Engineer: A histidine stands amid leucines and aromatic residues on a helical face of this target, an imelysin family protein from Gammaproteobacteria. We start with a 90-residue minibinder against it.

Target: PVVSGAGRVVKETEPSLSSLEASLISAQTVWTGVDNKGLRSLLPAEQKPLADKIDAAYATSRKLLSELKPPLVDLLATDAGREQLNAFYDSLNAVHRLHEGELAKALGIQLGFNANDGD

Starting binder: SDLSLSISLSRLDDGTVEVEVEFEDDGKSYTHSFVLDDEDADQFREFAERAMELFDLIKDDGGPDDAAVEVLAVLIAFRILKSYIQNLLR

Structure prediction before any mutation:
């Protein structure tokens, strides 16, 4: 790992809509899979409501992202722009929690920071 | 199989922290860099530590659990996405 920061000062890393969209699409592709062979395909039929909920959560995040007008820093200048960013954040958090909580549980996966604390 | 996770935090001259995340599993790749202020960096460090502990547990399982790896990849991606937006809103 790079601890000293050497060489990083000459490279700028900044969020952009295309970078955010690429990341969101990549995560969604893990969920759906290329040939519908992603995480969604692992849920049994009785868990279709959960699958639909996750589908809807991704759709909400994708829609809210598509509505943000770049540059994103300009959104901070108005209450409405800040509300858009907060709504997008909340939608990302909703997808995050569904994967971490309900999906992991449905798939029998122990995640989280108490994985070895089963006593 | 080709499974790796690298999370690097580097303090920059202005006191902020640059985060680089690289996650790779058999051709699925998530590579991102972003900058956090000190408070957000502390929060991310706690998340990263837990993610590395989970990754080590999955890797030591004695056989791959592709679903666990993929869920972890999504969690990392969303932590990164949320961190970008948190940084803008501060």
């Amino acid at each position: 790992p790079v601890v000293s920061g050497a060489g990083r000062v000459v490279k700028e890393t900044e969020p952009s809509l295309s970078s955010l969209e690429a990341s969101l699409i990549s995560a969604q592709t893990v969920w759906t899979g290329v040939d519908n062979k992603g995480l969604r395909s692992l849920l049994p039929a009785e868990q279709k409501p959960l699958a639909d909920k996750i589908d809807a959560a991704y759709a909400t995040s994708r829609k809210l992202l598509s509505e943000l007008k770049p540059p994103l820093v300009d959104l901070l200048a108005t209450d409405a722009g800040r509300e858009q960013l907060n709504a997008f954040y909340d939608s990302l958090n909703a997808v995050h929690r569904l994967h971490e909580g309900e999906l992991a549980k449905a798939l029998g996966i122990q995640l989280g920071f108490n994985a070895n604390d089963g006593d | 199989s080709d499974l790796s996770l690298s999370i690097s935090l580097s303090r920059l001259d202005d006191g902020t922290v640059e985060v680089e995340v690289e996650f790779e599993d058999d051709g699925k790749s998530y590579t991102h860099s972003f900058v956090l202020d000190d408070e957000d960096a502390d929060q991310f460090r706690e998340f990263a530590e837990r993610a590395m502990e989970l990754f080590d547990l999955i890797k030591d399982d004695g056989g791959p659990d592709d679903a666990a790896v993929e869920v972890l990849a999504v969690l990392i991606a969303f932590r990164i996405l949320k961190s970008y937006i948190q940084n803008l809103l501060r």

How do they meet?

Analyst: That is the target's His96. The binder's second helix lies along that face, with its Phe78 and Lys82 against the histidine. Its third strand lines one edge, and its first helix reaches the target's loop at Leu111 and Phe113. All structures and outcomes here are computed, and none is measured.

Engineer: Each step mutates the working design, the best binder so far. What about isoleucine in place of Val35, in the third strand, and leucine in place of Val71, in the second helix?

Analyst: The prediction hardly moves, so neither stays. Leu71 trades the target's Leu39 for His99, Ala104, Ile109 and Leu111, while position 35 loses a faint touch on the target's Thr13.

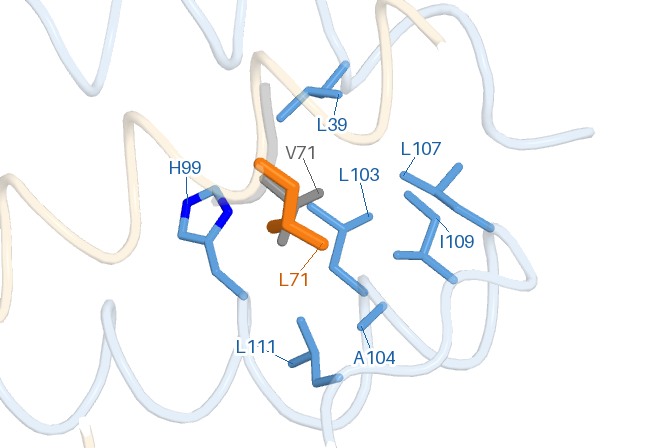
Leucine in place of Val71 near the target's Leu39, His99 and Ile109, with the old side chain gray, the new one orange and target residues blue. Each close-up shows one of several predicted models, with close polar atoms joined by dashes; the text goes by what most predictions agree on, which may be fewer bonds.

Engineer: Isoleucine in place of Leu9, in the first strand, and tyrosine in place of Ile85, in the second helix?

Analyst: This is expected to hurt badly and is dropped. No reliable binding arrangement emerges, so the new contacts are unknown. Leu9 is marginal to the interface, but Ile85 sits against the target's Phe88 and Tyr89, where a ring may not fit.

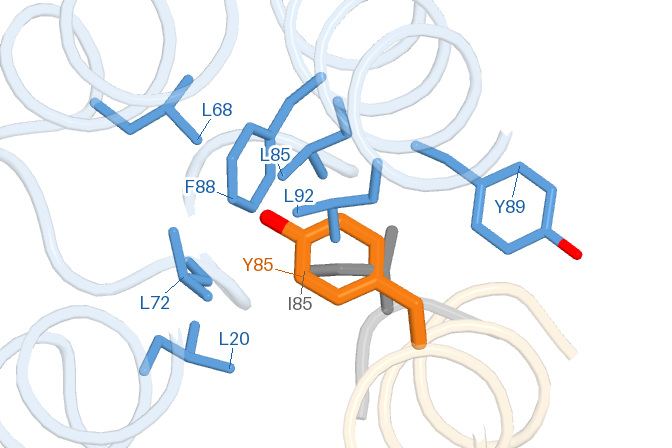
Tyrosine in place of Ile85, with the target's Leu20, Phe88 and Tyr89.

Engineer: Leucine in place of Lys28, in the third strand, and glutamate in place of Leu54, in the first helix?

Analyst: The pair comes out ahead in the prediction and joins the working design. The binder shifts, and Leu28 meets the target's Thr29 and Val30, where lysine has no lasting partner. Glu54 keeps the target's Leu111 and adds a hydrogen bond to the Gly112 backbone, which a leucine side chain cannot make. Either could account for the gain.

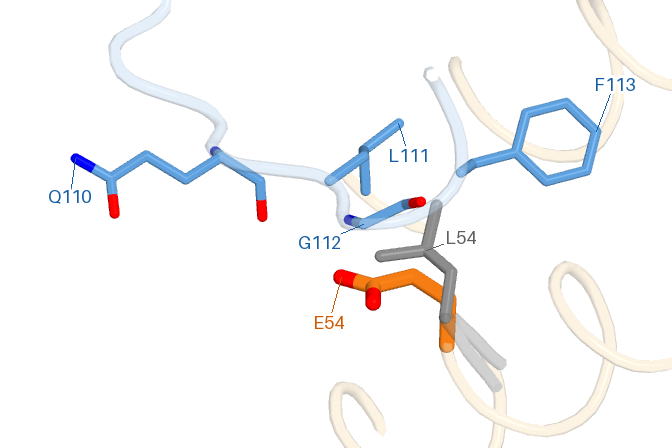
Glutamate in place of Leu54, beside the target's Leu111, Gly112 and Phe113.

Engineer: In the second helix, isoleucine in place of Leu75 and methionine in place of Leu88?

Analyst: The predicted result is a draw, and the working design stands. Position 75 swaps the target's His99 for His96 while keeping Glu100. Met88 retains the target's Leu72 and reaches its Leu85.

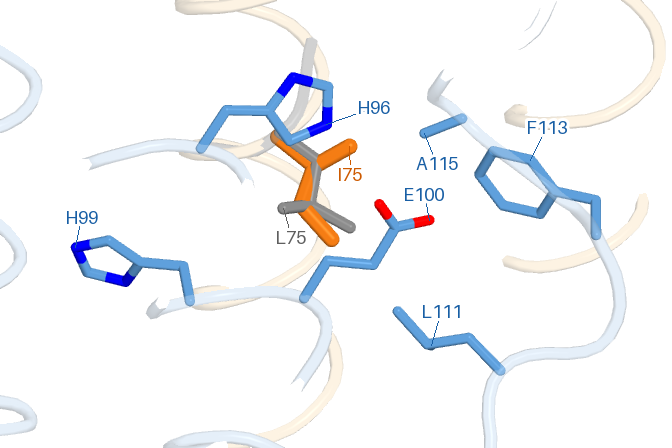
Isoleucine in place of Leu75, near the target's His96, His99 and Glu100.

Engineer: In the same helix, tryptophan in place of Glu70 and glutamine in place of Leu75?

Analyst: Predicted binding is about level, so neither is kept. The large ring holds the target's Val30 and Leu39 and extends to Lys37 and Gly38. Gln75 exchanges contact with the target's His99 and Glu100 for a hydrogen bond to His96. The binder moves, and gains and losses may cancel.

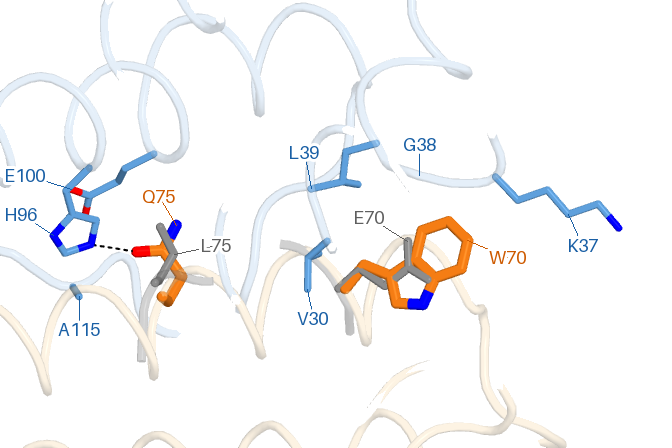
Glutamine in place of Leu75 and tryptophan in place of Glu70, with the target's Val30, Leu39 and His96.

Engineer: Valine in place of Arg50, in the first helix, and tryptophan in place of the binder's Leu72, in the second?

Analyst: That is expected to be a weaker binder and is set aside. Position 50 only grazes the target's loop either way. Trp72 spreads from the target's Phe113 onto Leu111 and Gly112, but the binder shifts and its Glu54 loses the backbone hydrogen bond. The ring may be crowding it out.

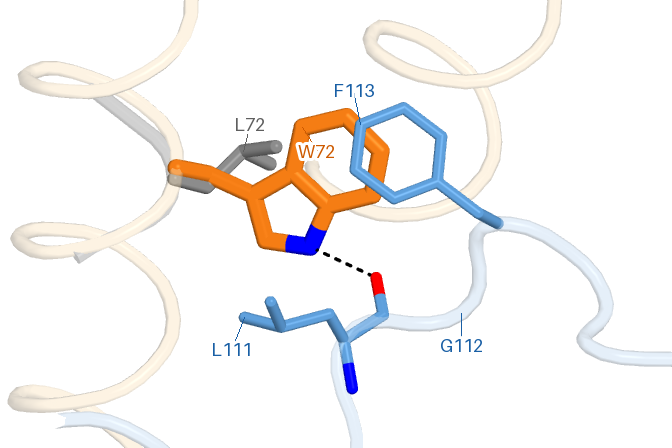
Tryptophan in place of the binder's Leu72, against the target's Leu111, Gly112 and Phe113.

Engineer: Isoleucine in place of Leu75 again, now with methionine in place of Leu81, also in the second helix?

Analyst: These are predicted to stabilize the complex greatly, and both carry forward. Ile75 again meets the target's His96 and Glu100. Flexible Met81 keeps the target's Leu20, Ser23 and Leu92 and adds Leu24. Nearby, the binder's Ser33 backbone and Tyr84 gain hydrogen bonds to the target's Ser19 and Ser16, respectively. The earlier draw with Ile75 points toward Met81, though neither appears alone.

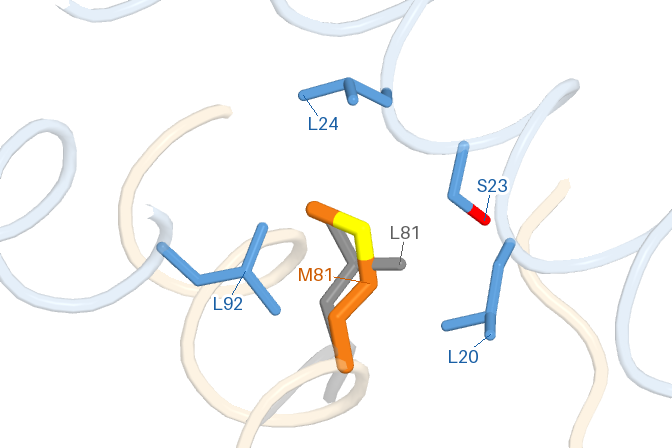
Methionine in place of Leu81, among the target's Leu20, Ser23, Leu24 and Leu92.

Engineer: Tyrosine in place of Ile58, in the first helix, and glutamine in place of Glu70?

Analyst: The design falls far behind in the prediction and is discarded. The binder's Tyr58 turns a light touch on the target's Leu111 into fuller contact and hydrogen bonds to the Gln110 backbone. Gln70 keeps the target's Val30 and Leu39. Despite small losses elsewhere, the contacts do not explain the drop.

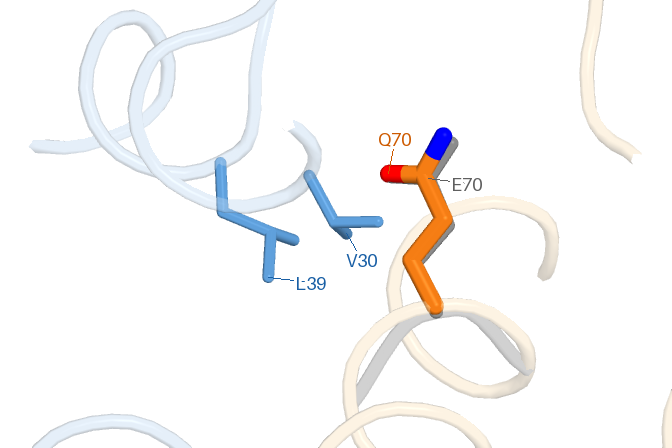
Glutamine in place of Glu70, beside the target's Val30 and Leu39.

Engineer: Lysine in place of Arg50, and leucine in place of Val74 in the second helix?

Analyst: This is expected to help, and it becomes the working design. Lys50 lies against the target's Phe113 as arginine does, and Leu74 keeps the target's Ala27, Val30 and His99. The binder's Phe78 gains the target's His99, and its Lys82 regains close contact with His96. Leucine may fill the space better, but the credit cannot be divided.

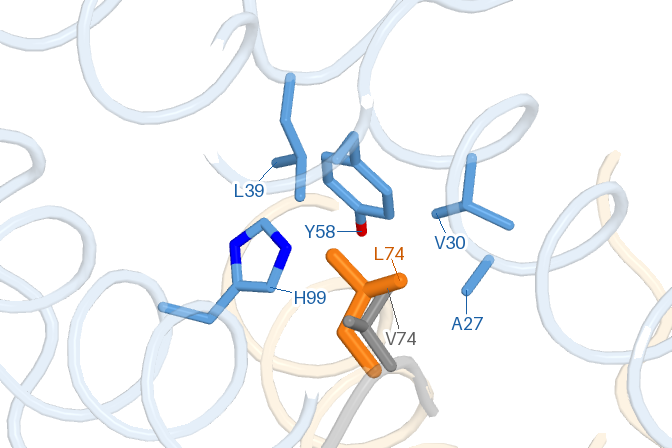
Leucine in place of Val74, near the target's Ala27, Val30 and His99.

Engineer: In the second helix, proline in place of Ala67 and methionine in place of Leu88?

Analyst: A much weaker binder is expected, so both go. Pro67 settles on the target's Leu42, which alanine only brushes, and Met88 keeps the target's Leu72. The binder's third strand loses contacts with the target's Thr29 and Ser23. Proline lacks a backbone amide hydrogen and might disturb the helix.

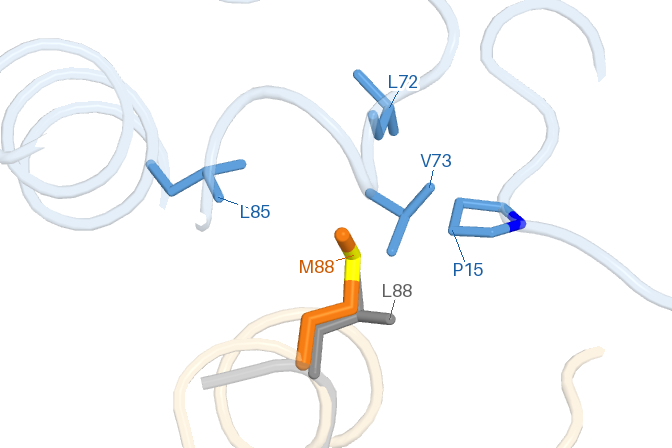
Methionine in place of Leu88, with the target's Leu72, Val73 and Leu85.

Engineer: And leucine in place of Glu70, again with methionine in place of Leu88?

Analyst: That is predicted to destabilize the complex severely and is not kept. Leu70 touches the same target residues as glutamate, Val30 and Leu39, and Met88 adds the target's Val73. However, the binder shifts, and its Phe23 and Tyr30 leave the target's Val30. Losing that aromatic cover may matter.

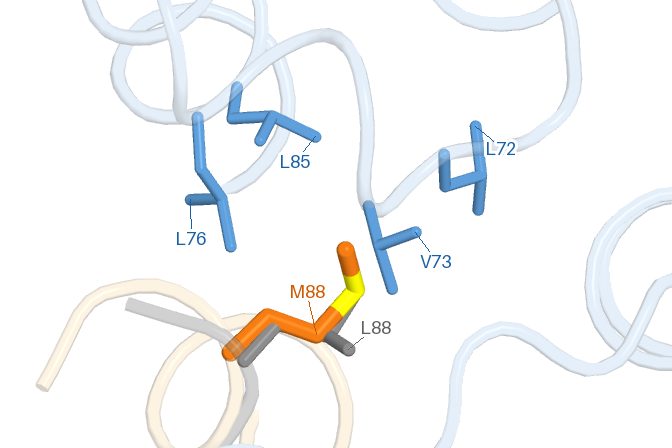
Methionine in place of Leu88, near the target's Leu72, Val73 and Leu76.

Engineer: Leucine in place of Lys82 and valine in place of Ile85, both in the second helix?

Analyst: They come out behind in the prediction, so the working design holds. Leu82 keeps lysine's neighbors but cannot make its hydrogen bonds to the target's Asn93 and His96. The shorter Val85 no longer reaches the target's Leu20. Either loss is a plausible cause.

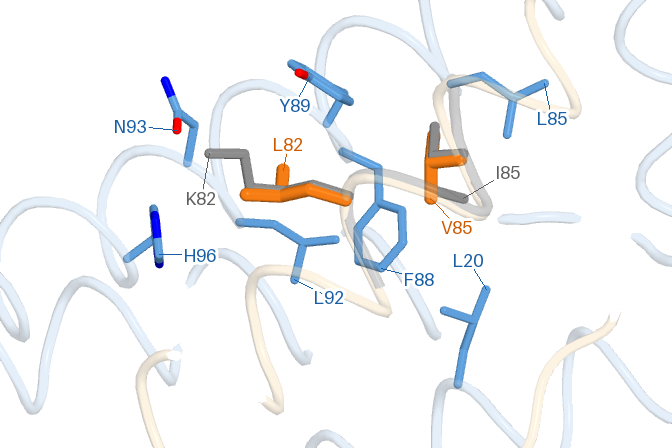
Leucine in place of Lys82 and valine in place of Ile85, with the target's Leu20, Tyr89, Asn93 and His96.

Engineer: Glutamine in place of Phe47, in the first helix, and tyrosine in place of Gln86, in the second?

Analyst: The pair is expected to hurt a great deal and is rejected. Gln47 only skims the target's Phe113, losing the contact between aromatic rings, and Tyr86 largely leaves the target's Tyr89. The binder shifts, and a new salt bridge from its Arg79 to the target's Glu100 apparently cannot compensate.

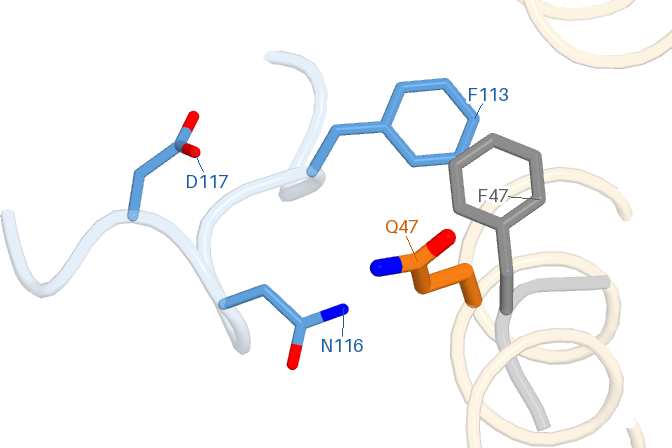
Glutamine in place of Phe47, near the target's Phe113, Asn116 and Asp117.

Engineer: Leucine in place of Ile58 and tyrosine in place of Leu88?

Analyst: No real change is predicted, and neither is adopted. Position 58 still just brushes the target's Leu111. Tyr88 extends beyond the target's Leu72 to Val10, Val73 and Leu76 and hydrogen bonds to the Lys11 backbone, yet the wider contact brings no net gain.

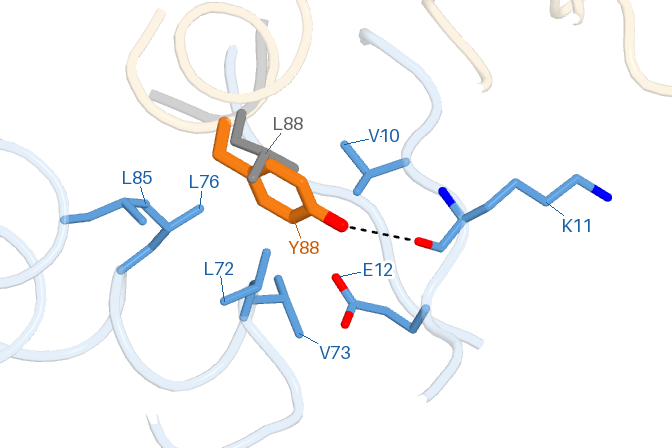
Tyrosine in place of Leu88, among the target's Val10, Lys11, Leu72 and Leu76.

Engineer: Serine in place of Ala51, in the first helix, and aspartate in place of Glu70?

Analyst: The prediction puts this far behind, so it is dropped. Ser51 loses a faint contact with the target's Phe113, while Asp70 keeps both the charge and the target's Val30 and Leu39. Contacts with the target's Thr29 and Leu20 slip elsewhere, but the cause is unclear.

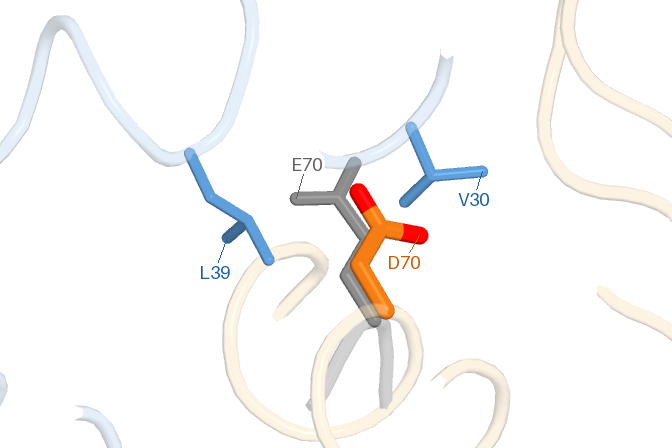
Aspartate in place of Glu70, beside the target's Val30 and Leu39.

Engineer: Phenylalanine in place of Leu74 and asparagine in place of Ile75?

Analyst: Together they are predicted to destabilize the complex sharply, and neither stays. Phe74 adds the target's Trp31 and Leu39, while the binder's Val71 loses that same leucine. Asn75 leaves the target's His96 and Glu100 for Ala115. Crowding by the ring, or asparagine's poor fit in helices, could be responsible.

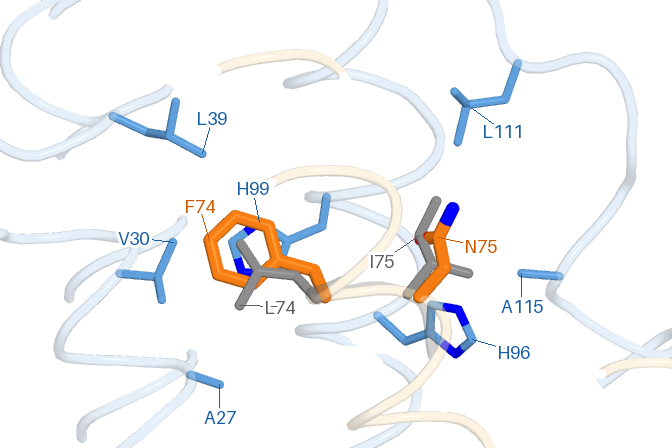
Phenylalanine in place of Leu74 and asparagine in place of Ile75, with the target's Val30, Leu39, His96 and Ala115.

Engineer: Threonine in place of Ser33, in the third strand, and glutamine in place of Arg79, in the second helix?

Analyst: This is expected to be a far weaker binder and is discarded. Gln79 meets the target's His96, where arginine has no stable partner. Thr33 loses light contact with the target's Ser19 and Ser23, and the binder's Phe23, Tyr30 and Phe34 also lose contacts, suggesting that the sheet sits less well.

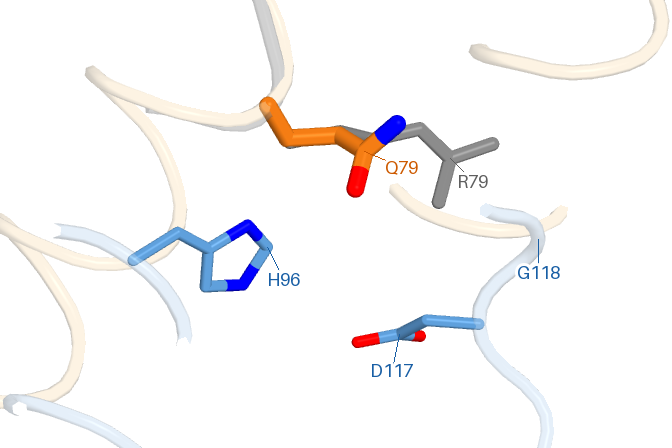
Glutamine in place of Arg79, near the target's His96, Asp117 and Gly118.

Engineer: Which design is best overall?

Analyst: The one carrying Leu28, Lys50, Glu54, Leu74, Ile75 and Met81. It comes out far ahead of the start in the prediction, with a confidently modelled interface.

Final binder: SDLSLSISLSRLDDGTVEVEVEFEDDGLSYTHSFVLDDEDADQFREFAEKAMEEFDLIKDDGGPDDAAVEVLALIIAFRIMKSYIQNLLR

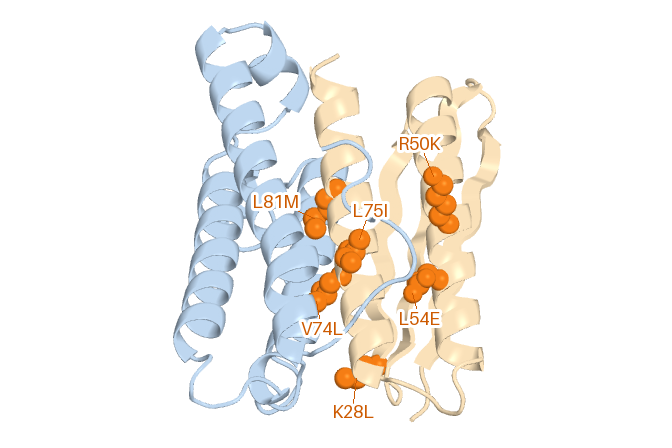
The final complex, with the target pale blue, the binder pale orange and side chains that differ from the start as orange spheres.

Engineer: What does this target want from a binder?

Analyst: The predictions favor a helix with hydrophobic Leu74, Ile75, Phe78, Met81 and Ile85 along the target's helical face, and Lys82 hydrogen bonding to the target's Asn93 and His96. At the target's loop, they favor aromatic Phe47 against Phe113 and an acceptor, Glu54, for the Gly112 backbone. The binder's Phe23, Tyr30 and Phe34 cover the other edge with rings.

They lean against bulky rings at binder positions 72, 74 and 85, proline at 67, and giving up the side chains at 47 and 82. Glu70 is safest left alone, although tryptophan is tolerated in one pairing. Mutations come in pairs, so these individual preferences remain inferences, and extra contact alone does not ensure stronger predicted binding.